User: The target is ribose-5-phosphate isomerase from a flowering plant: MASVASSSSFSTRHLLRSPTPRLGRRRCRPNFLRMVTRSCLDDSSALLQAAEYTVDTYVKSGMVVGLGSGHASGMAIQHLGRQLRTGNLKDIVGIPMSVASASEAAKAGIPLDTYQESSKIDFAFDDADVIEEGTLVAIIGRRKLQSGESIIQEKSIINASNKLVFIIEENQYKGGLEGSIPVLIQSLNWMATAEEIDDMFLGDAEVWRRPSMGQAGPLGGEFPVVTREGHNILDVIFTSPIENLAEVAKSLGKVDGVVDHGVVSKIPCTVVIASQNGLNILDKLTADIVG

The starting binder is an 88-residue minibinder: MSDKERNQLVFLKFLLDDIQDFANFMAQYAEQLSELIEELEDAKDKEEPEEIEFRIEDLIEQFIQNIKVNAEFFEEILRAYIEHRRRR

In silico complex, binder last:
């Protein structure tokens, strides 16, 4: 399992990259035990299978579908477009979470509409950076925002959706979370906001204003990120395990100057986890779908 | 209207929304800068001028970054629109 190690901003040498492989156990009994006859294509990836499963299981003709941004969401968009072209699905309208999603969906032949506050969205799928084990609370926005991505727009569409599915890889499903929570803040008085957050998590987290150049972290460039909505991003970097991500998010929401954050916790959701041996589907069958 | 025409309008609506958001944020930055200039004029009473000057510099830096981000977003929308129009 070679890894797709990112080309990091180099001066850090922590073991921030997770171990990847080993190859692991390449012992491949799993090939026969997967029994995934339709998905067992020579070139299929587990993530592709998760994206296809998500569309095949949750999208029905006539739906308004929220279209996420990211690698897994792009695969789902392509598969949704194929289902429309073959006639297996019809009367779908996509609500894209980003211009990138809109472009992919348009190429795939999905009819689109823009999000409006009155929109009724039957179902949405999206990528996440990490999903907290047990709670299925997600973190989004850790990676550098691609052109046109907006945590606010993403969360608005998610919150307007009746049903959400996150499509992730196994290494994104974790207990004992550490690392950053992105927090959107008003740019005026950003220092006071950062100091309040730092005091709130004294000893457990470090607070950095995200730089526009280079990687997130203390070595950022001389200019801060300013989102298209005019906000700064603080990366609240936990060095102790987070016991309850939803409580951290609740605390952040109480700070004057915080506009929103990268924690998605309020929406009942299903998580489709891709692994080398198949798919693991969490909480659809055990959670109260909300009501 | 065809699905292609529908999607062309979606890209134009993204462009319109971005233009409107950009105008609103430009007005907000101007208002914030006006407030800081007034504070600087009155600074002798409460805050040292250097602190207010730093806040002004930071605001202008953020203004410049917002312009860059929106220019990139504007260009991305236009590129997506043109690409979509060219598809038969």
């Amino acid at each position: 399992m070679a890894s797709v190690a990112s080309s990091s901003s180099f001066s850090t040498r922590h073991l921030l990259r997770s171990p990847t492989p080993r190859l692991g156990r390449r012992r491949c009994r799993p090939n026969f035990l997967r029994m995934v006859t339709r998905s067992c294509l020579d070139d299929s990836s587990a993530l592709l299978q998760a994206a296809e499963y998500t569309v095949d299981t949750y999208v029905k003709s006539g739906m308004v579908v929220g279209l996420g941004s990211g690698h897994a969401s792009g695969m789902a968009i392509q598969h949704l477009g194929r289902q429309l072209r073959t006639g297996n699905l019809k009367d779908i309208v996509g609500i894209p979470m980003s211009v990138a999603s809109a472009s992919e969906a348009a190429k795939a032949g999905i009819p689109l509409d823009t999000y409006q506050e009155s929109s009724k969205i039957d179902f949405a799928f999206d990528d996440a950076d990490v999903i907290e084990e047990g709670t299925l609370v997600a973190i989004i926005g850790r990676r550098k925002l691609q052109s046109g991505e907006s945590i606010i727009q993403e969360k608005s569409i998610i919150n307007a959706s009746n049903k959400l599915v996150f499509i992730i890889e196994e290494n994104q499903y974790k207990g004992g979370l550490e690392g950053s929570i992105p927090v959107l803040i008003q740019s005026l008085n950003w220092m006071a906001t950062a100091e309040e957050i730092d005091d709130m998590f004294l000893g457990d987290a470090e607070v950095w204003r995200r730089p526009s150049m280079g990687q997130a972290g203390p070595l950022g460039g001389e200019f801060p990120v300013v989102t298209r909505e005019g906000h700064n991003i603080l990366d609240v970097i936990f060095t102790s395990p987070i016991e309850n991500l939803a409580e951290v998010a609740k605390s952040l929401g109480k700070v004057d100057g915080v506009v929103d954050h990268g924690v998605v916790s309020k929406i009942p959701c299903t998580v489709v986890i891709a692994s080398q041996n198949g798919l693991n589907i969490l909480d659809k069958l055990t959670a109260d779908i909300v009501g | 209207m065809s699905d292609k025409e529908r999607n062309q309008l979606v890209f134009l609506k993204f462009l319109l929304d971005d233009i409107q958001d950009f105008a609103n944020f430009m007005a907000q930055y101007a208002e914030q800068l006006s407030e800081l200039i007034e504070e600087l004029e009155d600074a002798k009473d409460k805050e040292e001028p250097e602190e207010i000057e730093f806040r002004i510099e930071d605001l202008i830096e953020q203004f410049i970054q917002n312009i860059k981000v929106n220019a990139e977003f504007f260009e991305e929308i236009l590129r997506a629109y043109i690409e979509h129009r060219r598809r038969r």

Where does it sit?

Advisor: Its two helices span the target's helical V99–K107 patch, the I110–T114 loop, the region around S187–M191 and the E222–G230 loop. Every target residue discussed is numbered above 90, so lower numbers belong to the binder. The structures are models, and every effect on binding is a prediction drawn from them.

User: The first candidate is R6H/F73S/H84W. R6 touches target P111 and L112, F73 lies against V99, G148 and R228, and H84 meets A106. Gain, loss or neutral?

Advisor: A predicted loss. H6 still hydrogen-bonds to the L112 backbone and W84 still meets A106, but S73 only grazes the target. Lost hydrophobic packing there is a plausible cause, though the changes come together.

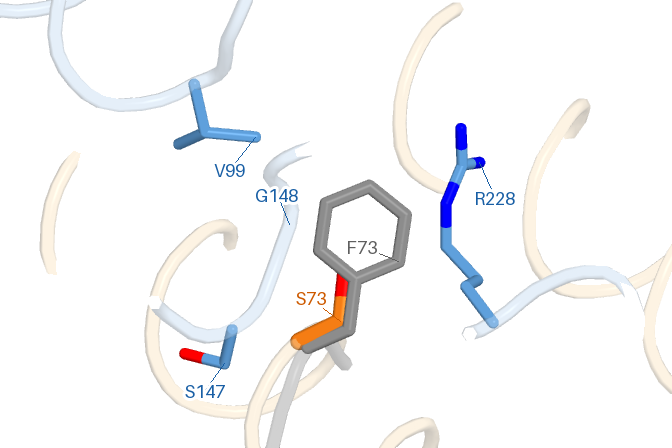
F73S near target V99, S147, G148 and R228, with the old side chain gray, the new one orange and the target blue. The close-ups each come from a single predicted structure, whose polar contacts are dashed; the discussion ignores those that don't recur across predictions.

User: Does N7Y/F11H/R87K damage the interface? N7 hydrogen-bonds to the target backbone at I110 and L112, F11 covers A102, S103 and A106, and R87 touches K107.

Advisor: Yes, predicted binding suffers badly. Y7 bonds to S103 in place of the backbone, H11 hardly reaches the helix, and K87 puts positive charge near K107. Any of these could contribute.

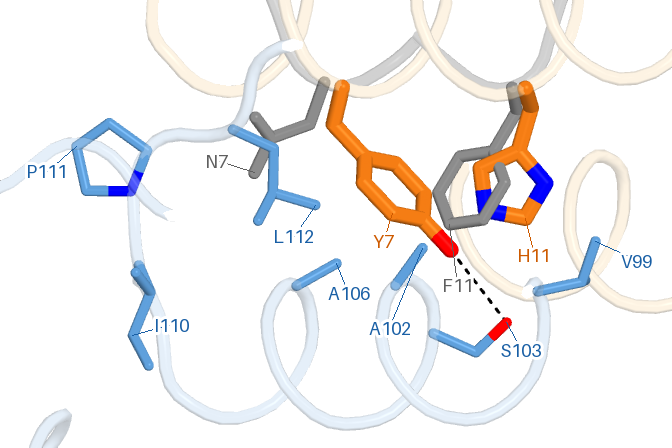
N7Y/F11H near target A102, S103, A106, I110 and L112.

User: Is F25N worse than the starting design? F25 rests against target R228 and E229.

Advisor: No, it is predicted to be better, and becomes the current lead. N25 hydrogen-bonds to the R228 backbone. A small amide probably suits this charged loop better than an aromatic ring.

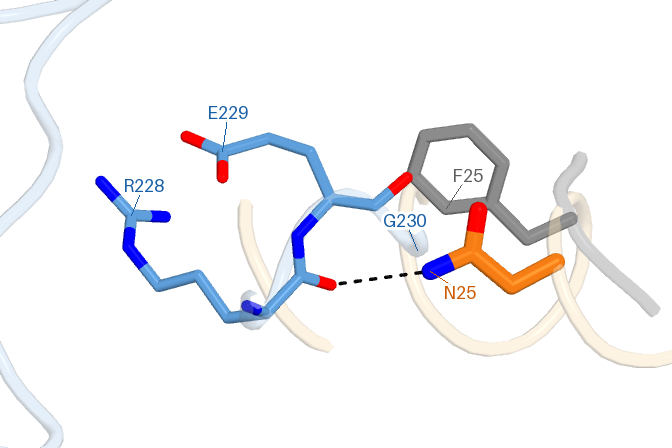
F25N near target R228, E229 and G230.

User: With V10H/F11L/Q32I, would binding suffer? V10 touches target L112 and D113, F11 covers the A102 patch, and Q32 meets L188.

Advisor: Yes, heavily, in the model. H10 gains a hydrogen bond to T114, but L11 loses hold of the helix and I32 only brushes L188. Leucine may lack the reach of phenylalanine, although that change is not isolated.

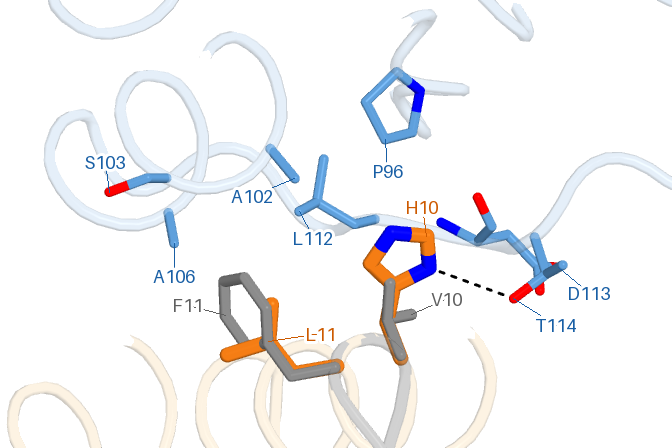
V10H/F11L near target A102, S103, A106, L112 and T114.

User: How would you label F14M/N70H/F73L? F14 touches target P96, V99 and A102, N70 bonds to the R228 backbone, and F73 contacts V99, G148 and R228.

Advisor: A predicted gain, making this the current lead. M14 stays against P96 and A102, and H70 preserves the bond. L73 retains its packing and adds a backbone hydrogen bond to S147, while binder D21 gains a salt bridge to R228. Leucine seems to supply bulk that serine lacks, but the credit belongs to the set.

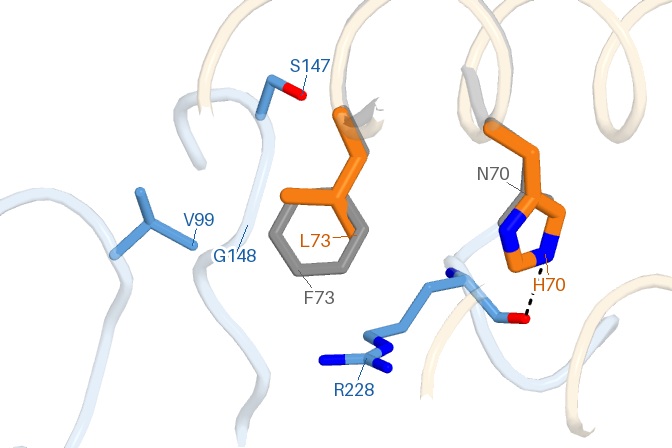
F73L/N70H near target V99, S147, G148 and R228.

User: Can you tell whether D18E/Q62H/R87D harms the interface? D18 pairs with target R228, Q62 hydrogen-bonds to S187 and N232, and R87 touches K107.

Advisor: Yes, binding likely suffers. E18 keeps the salt bridge. H62 bonds to R209 and N232 but no longer to S187, and D87 scarcely reaches K107 despite its complementary charge. The rigid histidine may fit this polar site less well than glutamine.

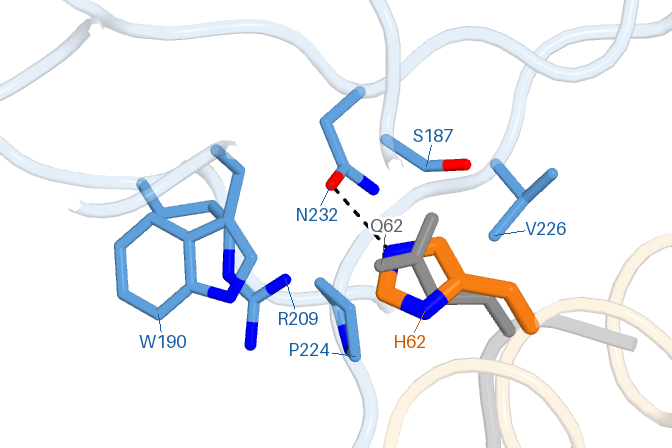
Q62H near target S187, R209, V226 and N232.

User: Is Q32E worse than the current lead? Q32 lies against target L188.

Advisor: No, they are predicted to be comparable, so the lead stays. E32 makes the same contact, suggesting that side-chain shape matters more here than charge.

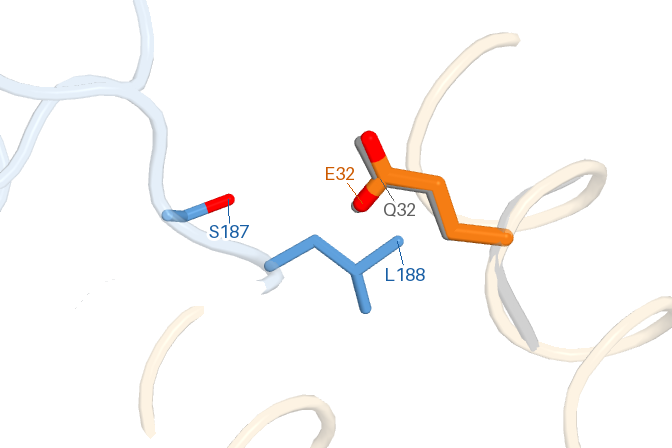
Q32E near target S187 and L188.

User: Would D58R/A80K/R87K cost any binding? D58 hydrogen-bonds to target W190 and pairs with R209, A80 grazes S103, and R87 touches K107.

Advisor: Yes, binding is expected to weaken. R58 and K87 disengage, and K80 meets S103 but sits near K107. Losing a salt bridge and adding positive charge near basic target residues are plausible reasons.

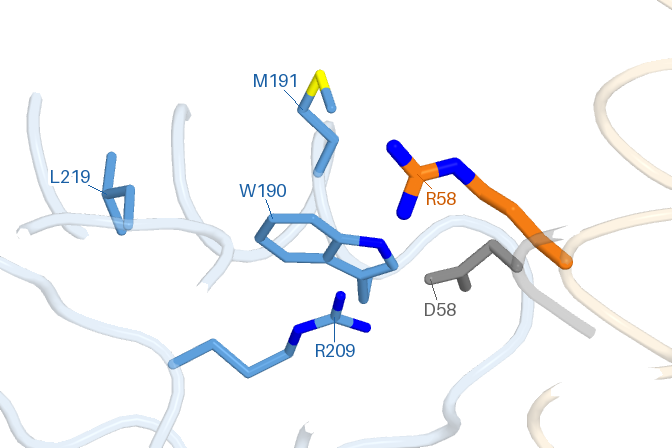
D58R near target W190, M191 and R209.

User: Gain, loss or neutral for F11S/K13Q/H84F? F11 covers target A102, S103 and A106, K13 brushes T114, and H84 meets A106.

Advisor: Loss, by prediction. Q13 bonds to T114 and F84 extends to S103, but S11 leaves the helix, and binder R6 loses its bonds to L112 and D113. The recurring loss of contact at position 11 suggests that phenylalanine matters.

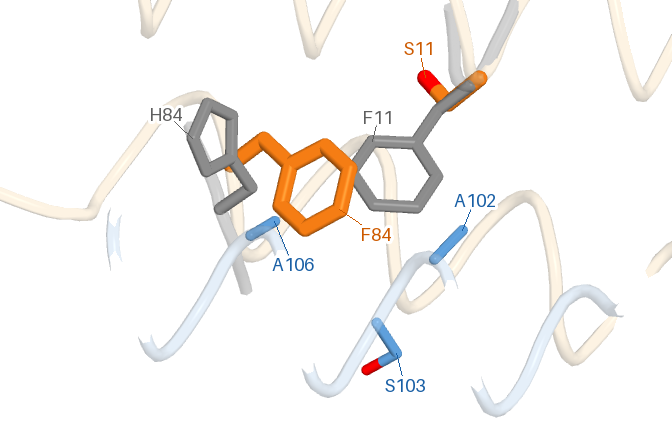
H84F/F11S near target A102, S103 and A106.

User: Does D21Q/N24D/E61K damage the interface? D21 pairs with target R228, N24 has no lasting contact, and E61 rests on F223.

Advisor: No, it likely benefits binding, and becomes the current lead. Q21 lies against R228 and E229, binder D17 picks up a salt bridge to R228, and D24 stays clear. K61 keeps F223 and bonds to the E222 backbone. Lysine may suit that acidic neighborhood, though its share is unknown.

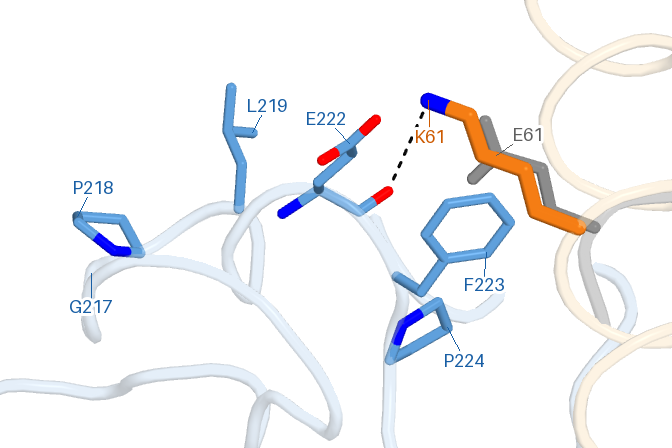
E61K near target E222, F223 and P224.

User: Does R6Q/Y29F/A71S bind worse than the current lead? R6 touches target P111 and bonds to the L112 backbone, Y29 skims V226 and G230, and A71 sits clear.

Advisor: No, the predictions are comparable, and the lead stands. Q6 keeps the backbone bond, which may be enough, while F29 and S71 remain peripheral.

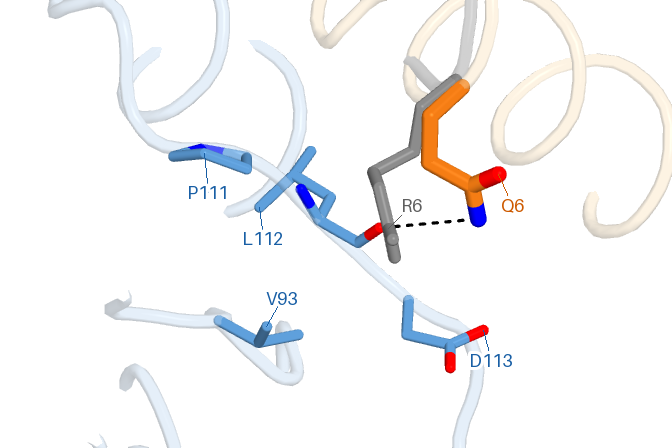
R6Q near target P111, L112 and D113.

User: If R6Q/Q32E/E41K were made, would binding suffer? R6 contacts target P111 and L112, Q32 meets L188, and E41 has no stable partner.

Advisor: No, it should hold steady in the model, leaving the lead unchanged. Q6 still bonds to L112 and E32 still meets L188. K41 stays out of contact, probably why its reversed charge is tolerated.

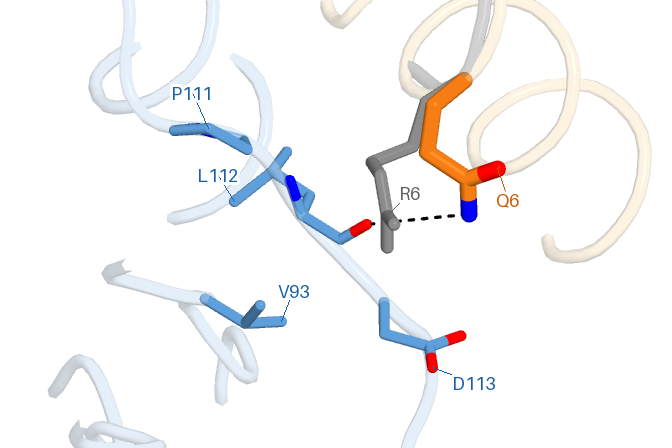
R6Q near target V93, P111 and L112.

User: What label fits D18A/Y29F/V69T? D18 pairs with target R228, while Y29 and V69 only skim the loop around V226.

Advisor: Predicted neutral, so nothing carries forward. T69 bonds to the V226 backbone and touches R228, and F29 stays marginal. Both A18 and binder D17 lack a salt bridge to R228, so gains and losses may cancel.

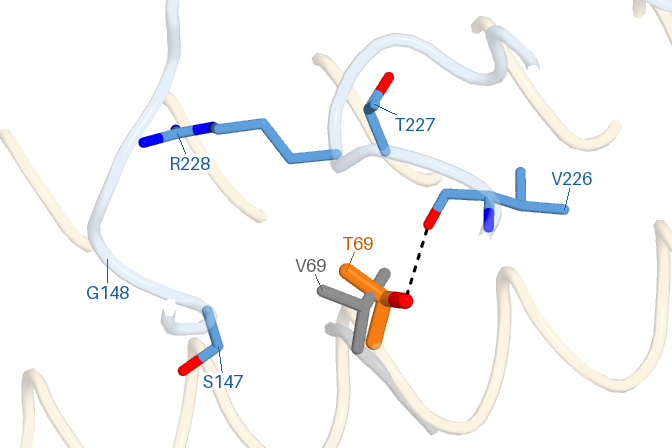
V69T near target V226, T227 and R228.

User: Does D18S/E83D/H84Y hurt the interface? D18 pairs with target R228, E83 pairs with K107, and H84 meets A106.

Advisor: No, binding likely holds, and the lead stays. D83 and Y84 preserve their contacts. S18 disengages and D17 again loses R228, suggesting these salt bridges are dispensable.

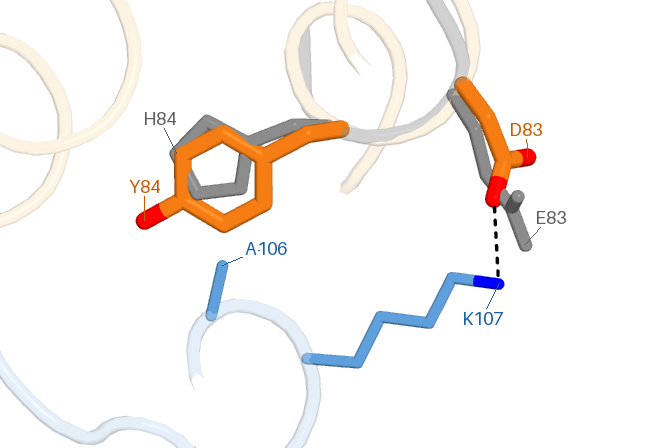
H84Y/E83D near target A106 and K107.

User: Is R6Y/V10I/Q65Y worse than the current lead? R6 bonds to the target's L112 backbone, V10 touches L112 and D113, and Q65 bonds to S212 while lying against F223 and V226.

Advisor: Yes, it is predicted to be worse. I10 adds contact with T114, but Y6 loses the L112 bond. Y65 rests on S212, V225 and V226, giving up its hydrogen bond and F223. The bulky rings may be poorly placed for these polar interactions.

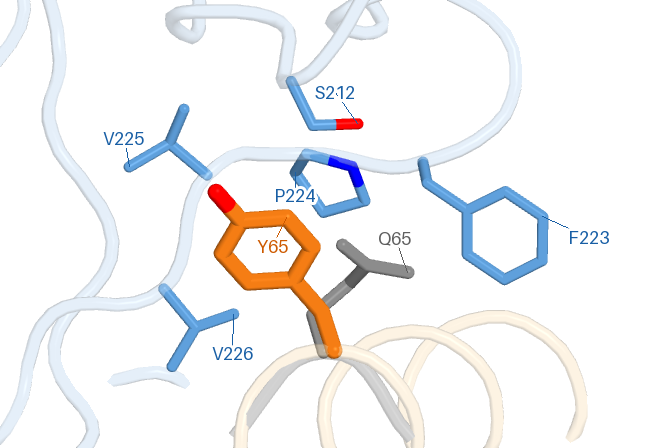
Q65Y near target S212, F223, V225 and V226.

User: Would binding suffer with D17T/Q32E/E83M? D17 pairs with target R228, Q32 meets L188, and E83 pairs with K107.

Advisor: No, predicted binding holds steady, and the lead is kept. E32 retains L188, while T17 and M83 lose contact. Their predecessors' salt bridges may add little because water competes for exposed charges.

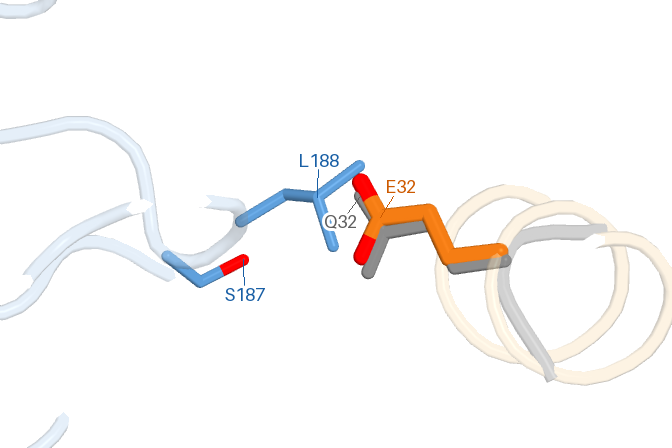
Q32E near target S187 and L188.

User: And D3G/E76D/E83D: gain, loss or neutral? D3 touches target P111, E76 rests on V99, and E83 pairs with K107.

Advisor: Neutral, as modeled. D76 trades V99 for a hydrogen bond to S147, while G3 and D83 have no lasting contacts. The ends of the binder appear fairly forgiving here.

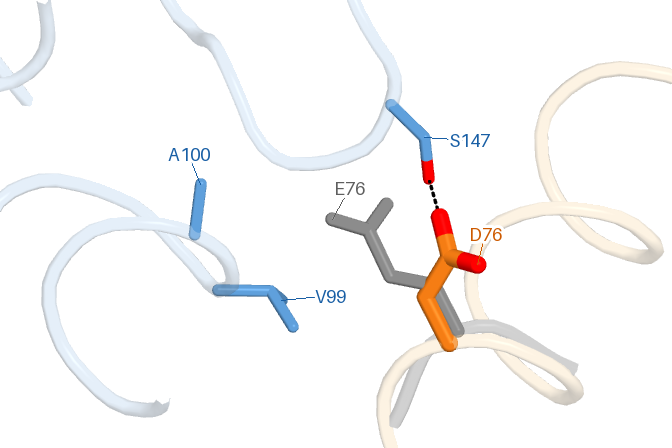
E76D near target V99, A100 and S147.

User: Which design is best overall?

Advisor: The current lead, carrying F14M/D21Q/N24D/F25N/E61K/N70H/F73L. It is predicted to bind far better than the start, with a confidently modeled interface.

Its sequence is: MSDKERNQLVFLKMLLDDIQQFADNMAQYAEQLSELIEELEDAKDKEEPEEIEFRIEDLIKQFIQNIKVHAELFEEILRAYIEHRRRR

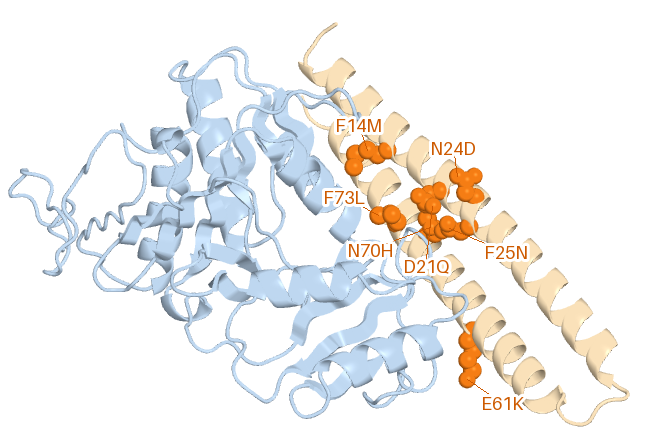
The final complex, with the target pale blue, the binder pale orange and side chains that differ from the start as orange spheres.

User: What does this target want from a binder?

Advisor: The predictions favor hydrophobic cover on the target's V99–A106 helix, from binder F11, M14, L73 and I77, and hydrogen bonds to its loop backbones. N25 at R228 is the only gain traced to a single change. Alongside it, H70 bonds to R228, N66 to T227 and K61 to E222, while N7 and arginine or glutamine at position 6 hold the L112 loop.

They also favor keeping D58 against target W190 and R209, and glutamines at binder positions 62 and 65 for N232 and S212. Position 32 accepts glutamine or glutamate, and the salt bridges from 17, 18 and 83 appear negotiable.

The changes to avoid, mostly inferred from combinations, are replacing F11, shrinking position 73 to serine, restoring phenylalanine at 25, putting rings at 6, 7, 62 or 65, and adding positive charge near target R209 or K107.